Client: An aspartate on a target strand catches my eye, with binder arginines converging on it. The target is the endospore appendages core domain-containing protein of Bacillus benzoevorans.

Its sequence: MMIGGRNMGYCGCSTSLACCSPKKAVQDKVCIDWTISHTTGTDTIRVIYDTNVGNIIASGYFKFISAPLAADTVTLTFLNGAATVEEITAITAGEVKSFTVQNFDSVQITVPLASSTGVYIGEFCLTPRYKI

The starting 76-residue minibinder: SLREYYKAKLLALADSDDDEGFPIEARRAVLRGHEEAQEAGDLALTQFFVRLHKIYVAARNVEDARRALREFLEQN

Predicted starting complex, target first:
Amino acid sequence: MMIGGRNMGYCGCSTSLACCSPKKAVQDKVCIDWTISHTTGTDTIRVIYDTNVGNIIASGYFKFISAPLAADTVTLTFLNGAATVEEITAITAGEVKSFTVQNFDSVQITVPLASSTGVYIGEFCLTPRYKI
Amino acid sequence: SLREYYKAKLLALADSDDDEGFPIEARRAVLRGHEEAQEAGDLALTQFFVRLHKIYVAARNVEDARRALREFLEQN
């Protein structure tokens, strides 16, 4: 059935008038698989995300998949320059940690010095956003 | 050597007056050096960068970071 008027478009505009252009939102999901080889006796520190862009709000998850022993832990740290913005400690294999963090430019994983020698495996995903 | 390369690089960064760039570039250099030391199997050098990283991230401000980094590098 024809609707009595012309009703066109979604996003709040019609195609016969000014159409809504897509908003320029930087929603670029980044996923990486991380693998860290560690030897007991010294911390192992690895950067898994690094950027020069400020004014970021990012949501995502950190997934710790496999460790040499069930009790082994890792720490996830968000940094801005030299300053720690957020830190999630004592993450064990099988855990997934969601986050929403802002004002950072680096994310790193630390395998503490006491953790077992072996390979640590996981995934890290984030969706960074800028305010325009 | 790897140690001498990174010491020179980090001291040059500490001597700059780029307060916006120094925190980022120093962090990157320290962590890159840490990774390269581990890849080389050099435990002592790996520990050197771990200690340097801990000193650096404990700093309260840019000037404290410069001073702490310089003092550590001059002693080690």
């Amino acid at each position: 059935m024809m609707i009595g008027g012309r009703n066109m478009g979604y996003c709040g505009c019609s195609t016969s008038l000014a159409c809504c252009s897509p908003k320029k939102a930087v929603q670029d999901k980044v996923c990486i698989d991380w693998t860290i080889s560690h030897t007991t006796g010294t911390d192992t520190i690895r950067v898994i995300y690094d950027t020069n862009v400020g004014n970021i709000i990012a949501s995502g998850y950190f997934k710790f998949i496999s460790a040499p022993l069930a009790a082994d832990t890792v720490t996830l740290t968000f940094l801005n320059g030299a300053a720690t913005v957020e830190e999630i400690t004592a993450i064990t294999a099988g855990e997934v940690k969601s986050f929403t963090v802002q004002n950072f430019d680096s994310v790193q994983i630390t395998v503490p010095l006491a953790s077992s020698t072996g390979v640590y495996i996981g995934e890290f995903c984030l969706t960074p956003r800028y305010k325009i | 050597s790897l140690r001498e390369y990174y010491k020179a690089k980090l001291l040059a960064l500490a001597d700059s007056d780029d307060d916006e760039g120094f925190p980022i570039e120093a962090r990157r250099a320290v962590l890159r050096g840490h990774e390269e030391a581990q890849e080389a199997g050099d435990l002592a050098l790996t520990q050197f960068f771990v200690r340097l990283h801990k000193i650096y991230v404990a700093a309260r401000n840019v000037e404290d970071a410069r001073r702490a980094l310089r003092e550590f590098l001059e002693q080690n």

Consultant: That is Asp50, part of a largely strand-built site facing binder helices 2 and 3. All structures and binding effects here are computed, with none measured experimentally.

Client: What do I24L and R28E do together in helix 2?

Consultant: They are predicted to impair binding. Binder Ile24 only grazes the target, whereas Arg28 forms a salt bridge with target Asp50 and hydrogen-bonds to Asn52. The mutant has no reliable placement. Glutamate plausibly repels Asp50, though neither mutation is isolated.

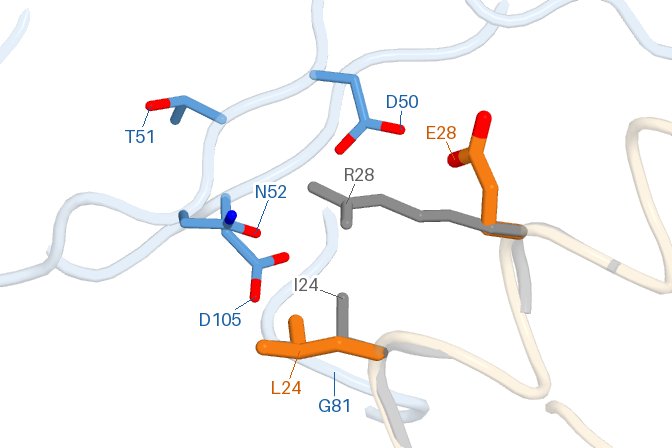
I24L and R28E overlaid on the parent pose near Asp50 and Asn52, with old side chains gray, new ones orange and target residues blue. The close-ups each come from a single predicted structure, whose polar contacts are dashed; a bond that most other predictions lack is treated as absent in the text.

Client: And L31D, in the same helix?

Consultant: The modelled interaction gets weaker. Binder Leu31 rests against target Ile45 and Val47. Burying a charge against these hydrophobic residues is probably costly, and no convincing arrangement emerges.

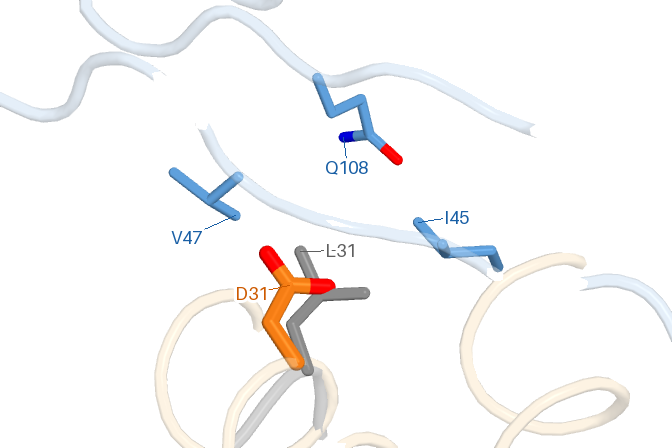
L31D overlaid on the parent pose beside target Ile45 and Val47.

Client: What about R28H?

Consultant: It is expected to hurt, and the docking becomes uncertain. Shorter and mostly neutral, histidine probably cannot reproduce arginine's salt bridge to target Asp50.

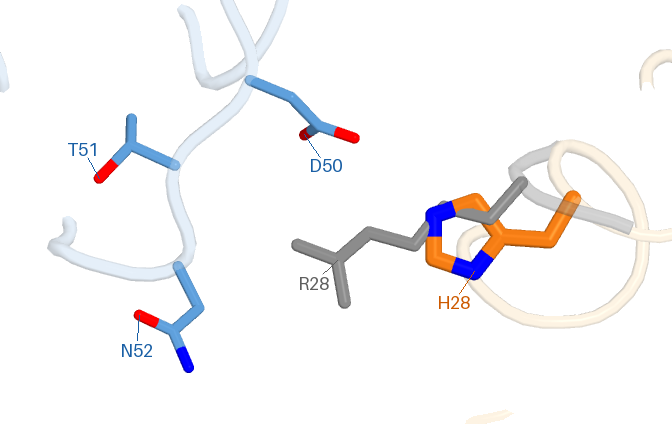
R28H with target Asp50, Thr51 and Asn52.

Client: Suppose L31Y comes with L43V in helix 3?

Consultant: That mutant is predicted to bind more weakly. Binder Leu31 originally touches target Ile45 and Val47, while Leu43 meets target Thr42. Without a dependable mutant structure, I cannot apportion the blame.

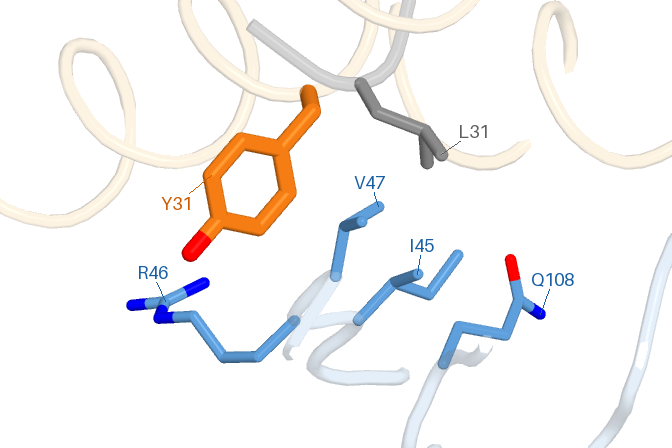
L31Y near target Ile45, Arg46 and Val47.

Client: How does Y56F fare in helix 3?

Consultant: It is predicted to improve binding and enters the parent sequence. Either ring lies against target Ala82, suggesting this nonpolar contact needs no hydroxyl. Binder Gln47 also gains a hydrogen bond to the backbone of target Gly41.

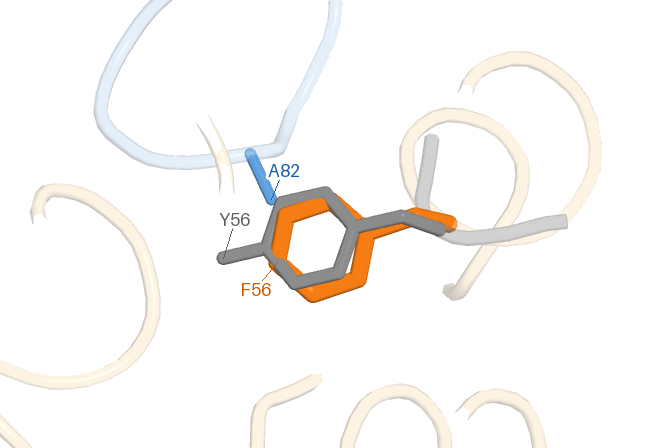
Y56F beside target Ala82.

Client: And H34Y in helix 2?

Consultant: The modelled interaction gets much weaker. Binder His34 leans on target Ile45 and hydrogen-bonds to its backbone. The larger tyrosine may fit poorly in these surroundings, but its placement is unresolved.

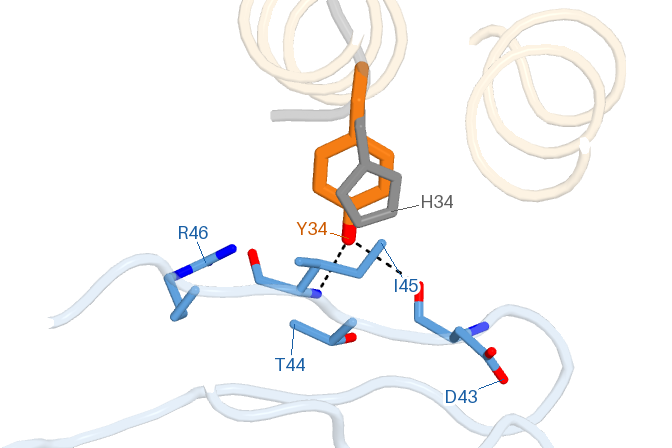
H34Y with target Asp43 through Arg46.

Client: What about V50K with K54D in helix 3?

Consultant: They are predicted to destabilize the complex severely. Binder Val50 touches target Asp43, with which binder Lys54 forms a salt bridge. Charge reversal at 54 could create repulsion, although V50K may contribute and the mutant's geometry is uncertain.

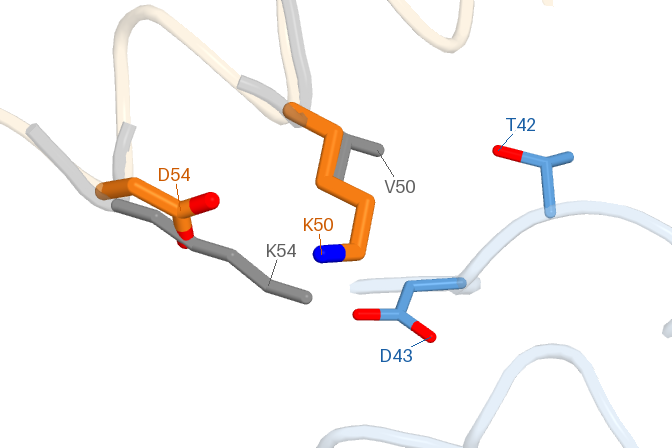
V50K and K54D overlaid on the parent pose near target Thr42 and Asp43.

Client: What happens with L31Y and H34Y together?

Consultant: This mutant is predicted to bind more tightly and becomes the parent sequence. Binder Tyr31 keeps leucine's contact with target Ile45, adding packing against Val47 and a hydrogen bond to its backbone. Tyr34 preserves histidine's contacts. Elsewhere, binder Arg28 gains a hydrogen bond to the backbone of target Thr51, while binder Glu35 and Gln38 release target Arg46 and Thr44, respectively. Both mutations appear in earlier unfavorable mutants, so these tyrosines, a helical turn apart, may depend on each other.

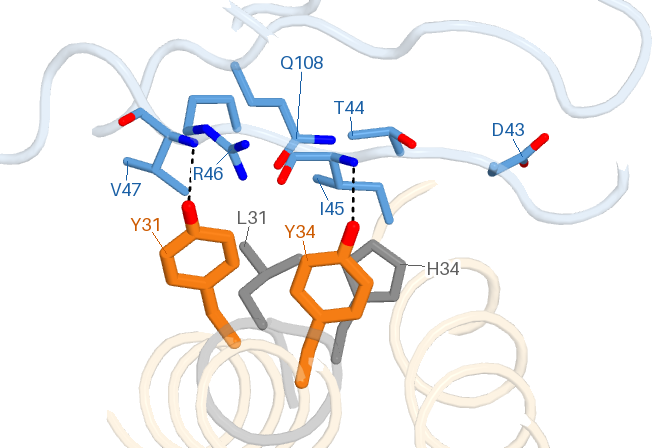
L31Y and H34Y with target Ile45, Arg46 and Val47.

Client: How about H53W in helix 3?

Consultant: Predicted binding is essentially unchanged, so the parent sequence stays. Like histidine, tryptophan contacts target Ile45 and hydrogen-bonds to Gln108. Its extra packing against target Val47 and Gln108 brings no evident benefit.

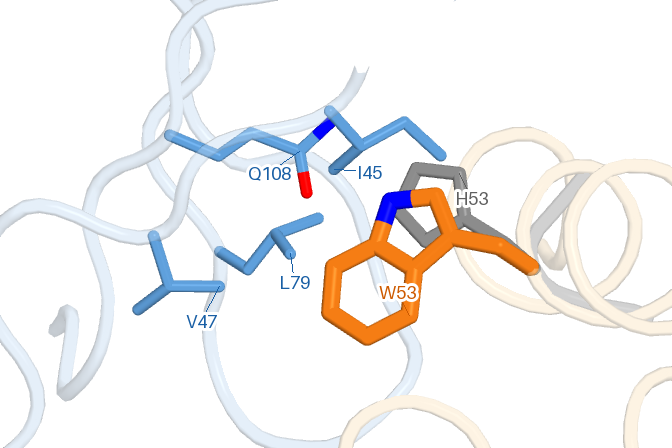
H53W among target Ile45, Val47, Leu79 and Gln108.

Client: And F56D?

Consultant: It is expected to hurt badly, leaving no credible docking. Aspartate replaces the ring covering target Ala82 with a small charged group, probably a poor partner for a methyl side chain.

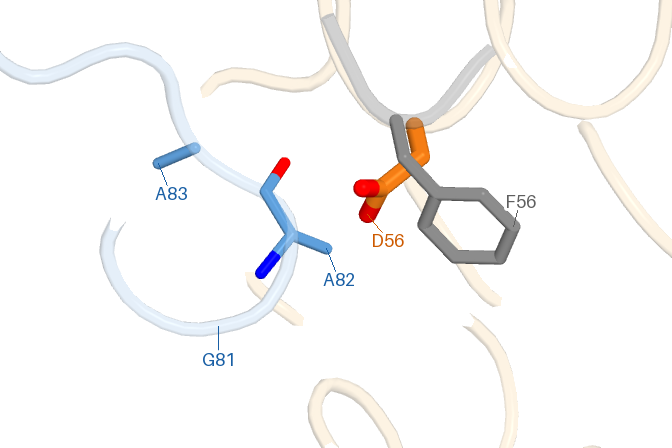
F56D overlaid on the parent pose near target Gly81, Ala82 and Ala83.

Client: What of Y31F with A65G in helix 4?

Consultant: They are predicted to impair binding greatly, and the placement is unreliable. Phenylalanine lacks the hydroxyl for bonding to target Val47. Binder Ala65 only brushes target Ala82, but glycine could loosen its helix, so either mutation might matter.

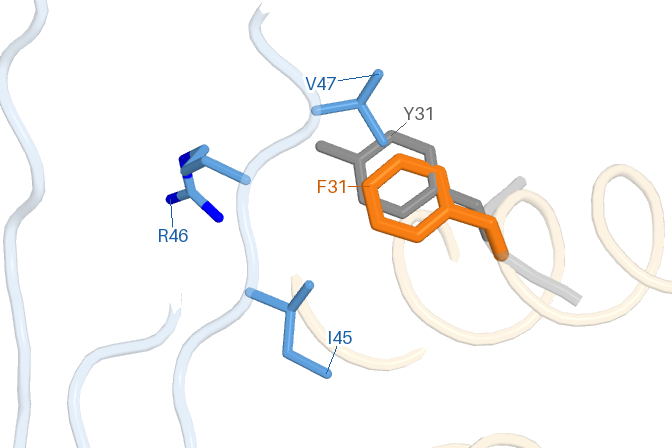
Y31F from the double mutant, with target Ile45, Arg46 and Val47.

Client: How do V50I and V57T fare in helix 3?

Consultant: This mutant is predicted to bind far more weakly. Binder Val50 sits against target Asp43, and the backbone of binder Val57 hydrogen-bonds to target Thr84. Both mutations are modest, and with no trustworthy mutant structure, the contacts do not explain the loss.

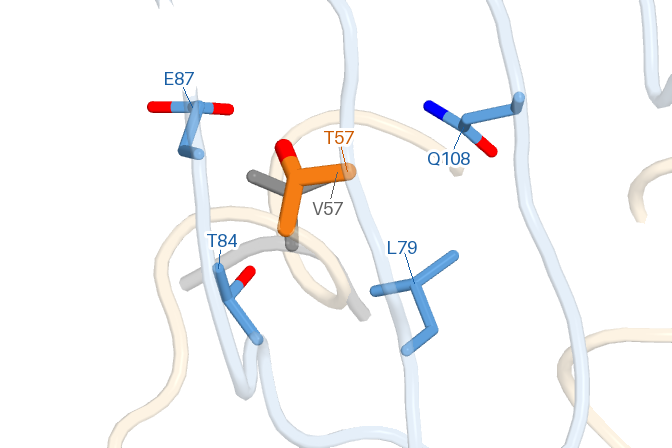
V57T near target Leu79, Thr84, Glu87 and Gln108.

Client: And Y31F alone?

Consultant: The modelled interaction gets far weaker, with no settled arrangement. Only the hydroxyl is removed, which points to the importance of its hydrogen bond with the backbone of target Val47.

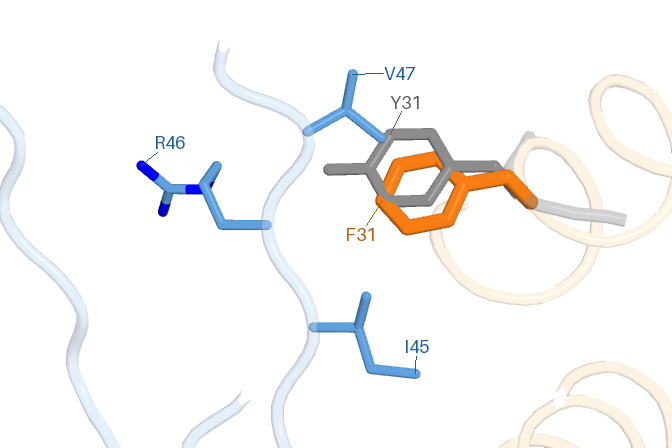
Y31F with target Ile45, Arg46 and Val47.

Client: What does R28S do?

Consultant: It is predicted to destabilize the complex greatly, leaving the docking in doubt. Binder Arg28 pairs with target Asp50 and hydrogen-bonds to Asn52 and the Thr51 backbone. Like glutamate and histidine, serine probably lacks the necessary reach and positive charge.

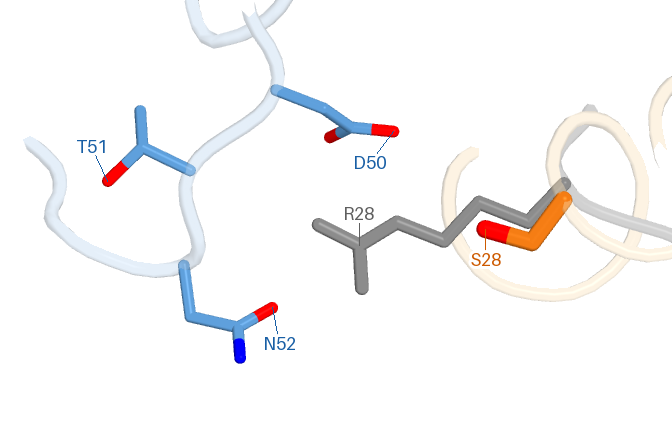
R28S overlaid on the parent pose near target Asp50, Thr51 and Asn52.

Client: And Y31N?

Consultant: It is expected to hurt severely, and no clear binding mode remains. Asparagine can donate a hydrogen bond, but is probably too short to reach the backbone of target Val47 or cover Ile45 as tyrosine does.

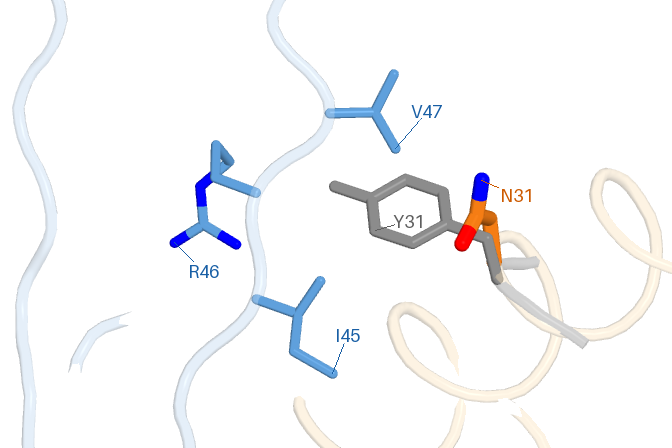
Y31N overlaid on the parent pose beside target Ile45, Arg46 and Val47.

Client: What about H53N?

Consultant: The modelled interaction gets stronger, and the mutation joins the parent sequence. Asparagine keeps histidine's contact with target Ile45 and its hydrogen bond to Gln108, while binder Arg27 newly touches target Ser106. The compact amide may fit more comfortably, though such similar contacts leave the reason unclear.

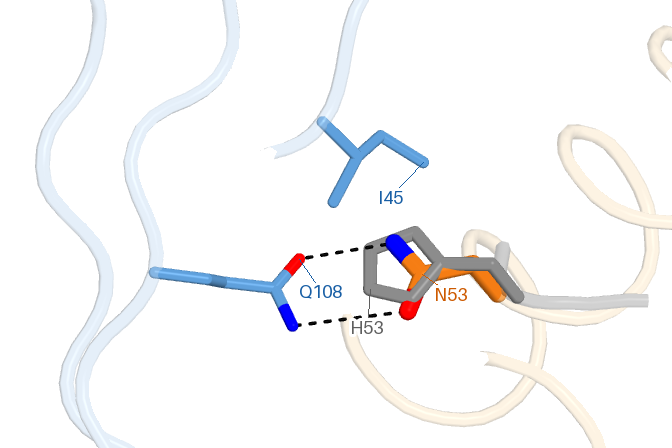
H53N with target Ile45 and Gln108.

Client: How does F56T fare?

Consultant: It is predicted to impair binding greatly. Where phenylalanine rests on target Ala82, threonine only skims Ala82 and Ala83. Binder Val57 gains contact with target Leu79, while binder Arg27 loses target Ser106. Taken with F56D, this suggests the position needs a large nonpolar surface.

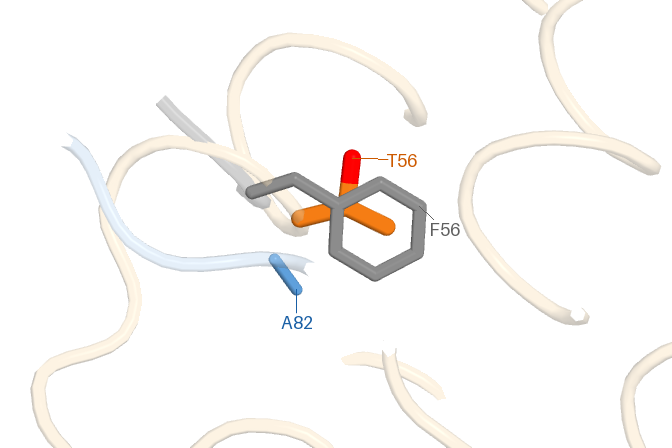
F56T beside target Ala82.

Client: And Y31A?

Consultant: The mutant is predicted to bind much more weakly and cannot be placed reliably. A methyl group cannot make tyrosine's hydrogen bond, and presumably gives up most of its packing against target Ile45, Arg46 and Val47.

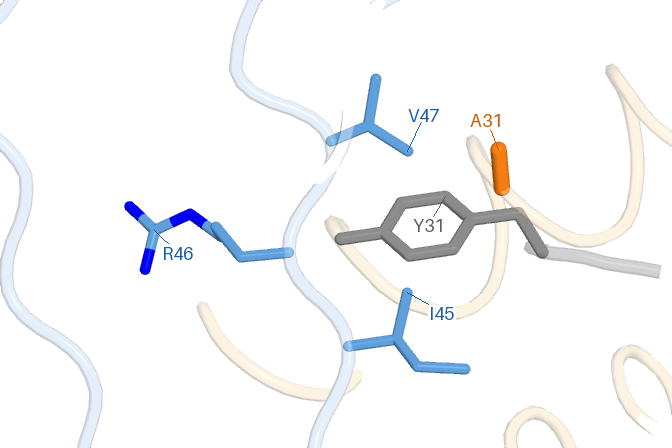
Y31A with target Ile45, Arg46 and Val47.

Client: Which design comes out best overall?

Consultant: The one carrying L31Y, H34Y, H53N and Y56F, which is predicted to bind far more tightly than the start, with a confidently modelled interface.

Its sequence: SLREYYKAKLLALADSDDDEGFPIEARRAVYRGYEEAQEAGDLALTQFFVRLNKIFVAARNVEDARRALREFLEQN

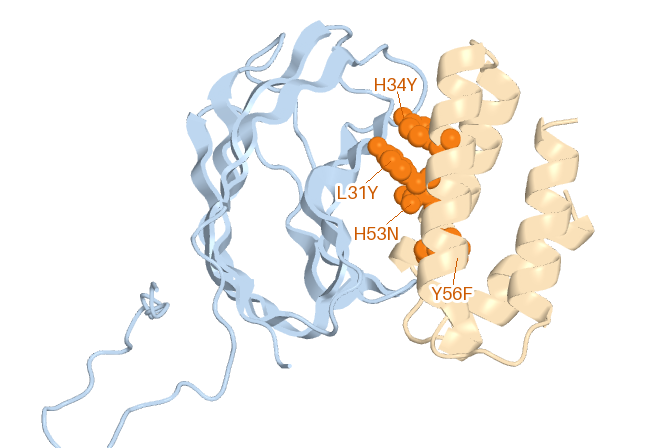
The final complex, with the target pale blue, the binder pale orange and side chains that differ from the start as orange spheres.

Client: So what does this target want from a binder?

Consultant: On binder helix 2, the predictions favor long, positive side chains facing target Asp50. Arg28 tolerates none of the replacements tried, while Arg27, never mutated, forms salt bridges with target Asp50 and Asp105. They also favor tyrosines at 31 and 34 together, covering the target strand from Ile45 to Val47 and hydrogen-bonding to its backbone. Position 31 appears to need both ring and hydroxyl.

On helix 3, they favor phenylalanine at 56 against target Ala82 and asparagine at 53 beside target Gln108, where extra bulk adds nothing evident. Binder Val50 and Lys54 seem worth keeping against target Asp43, although that evidence comes only from double mutants. The predictions argue against shortening Arg28 or reversing its charge, placing small or charged residues at 31 or 56, and introducing either tyrosine without its partner.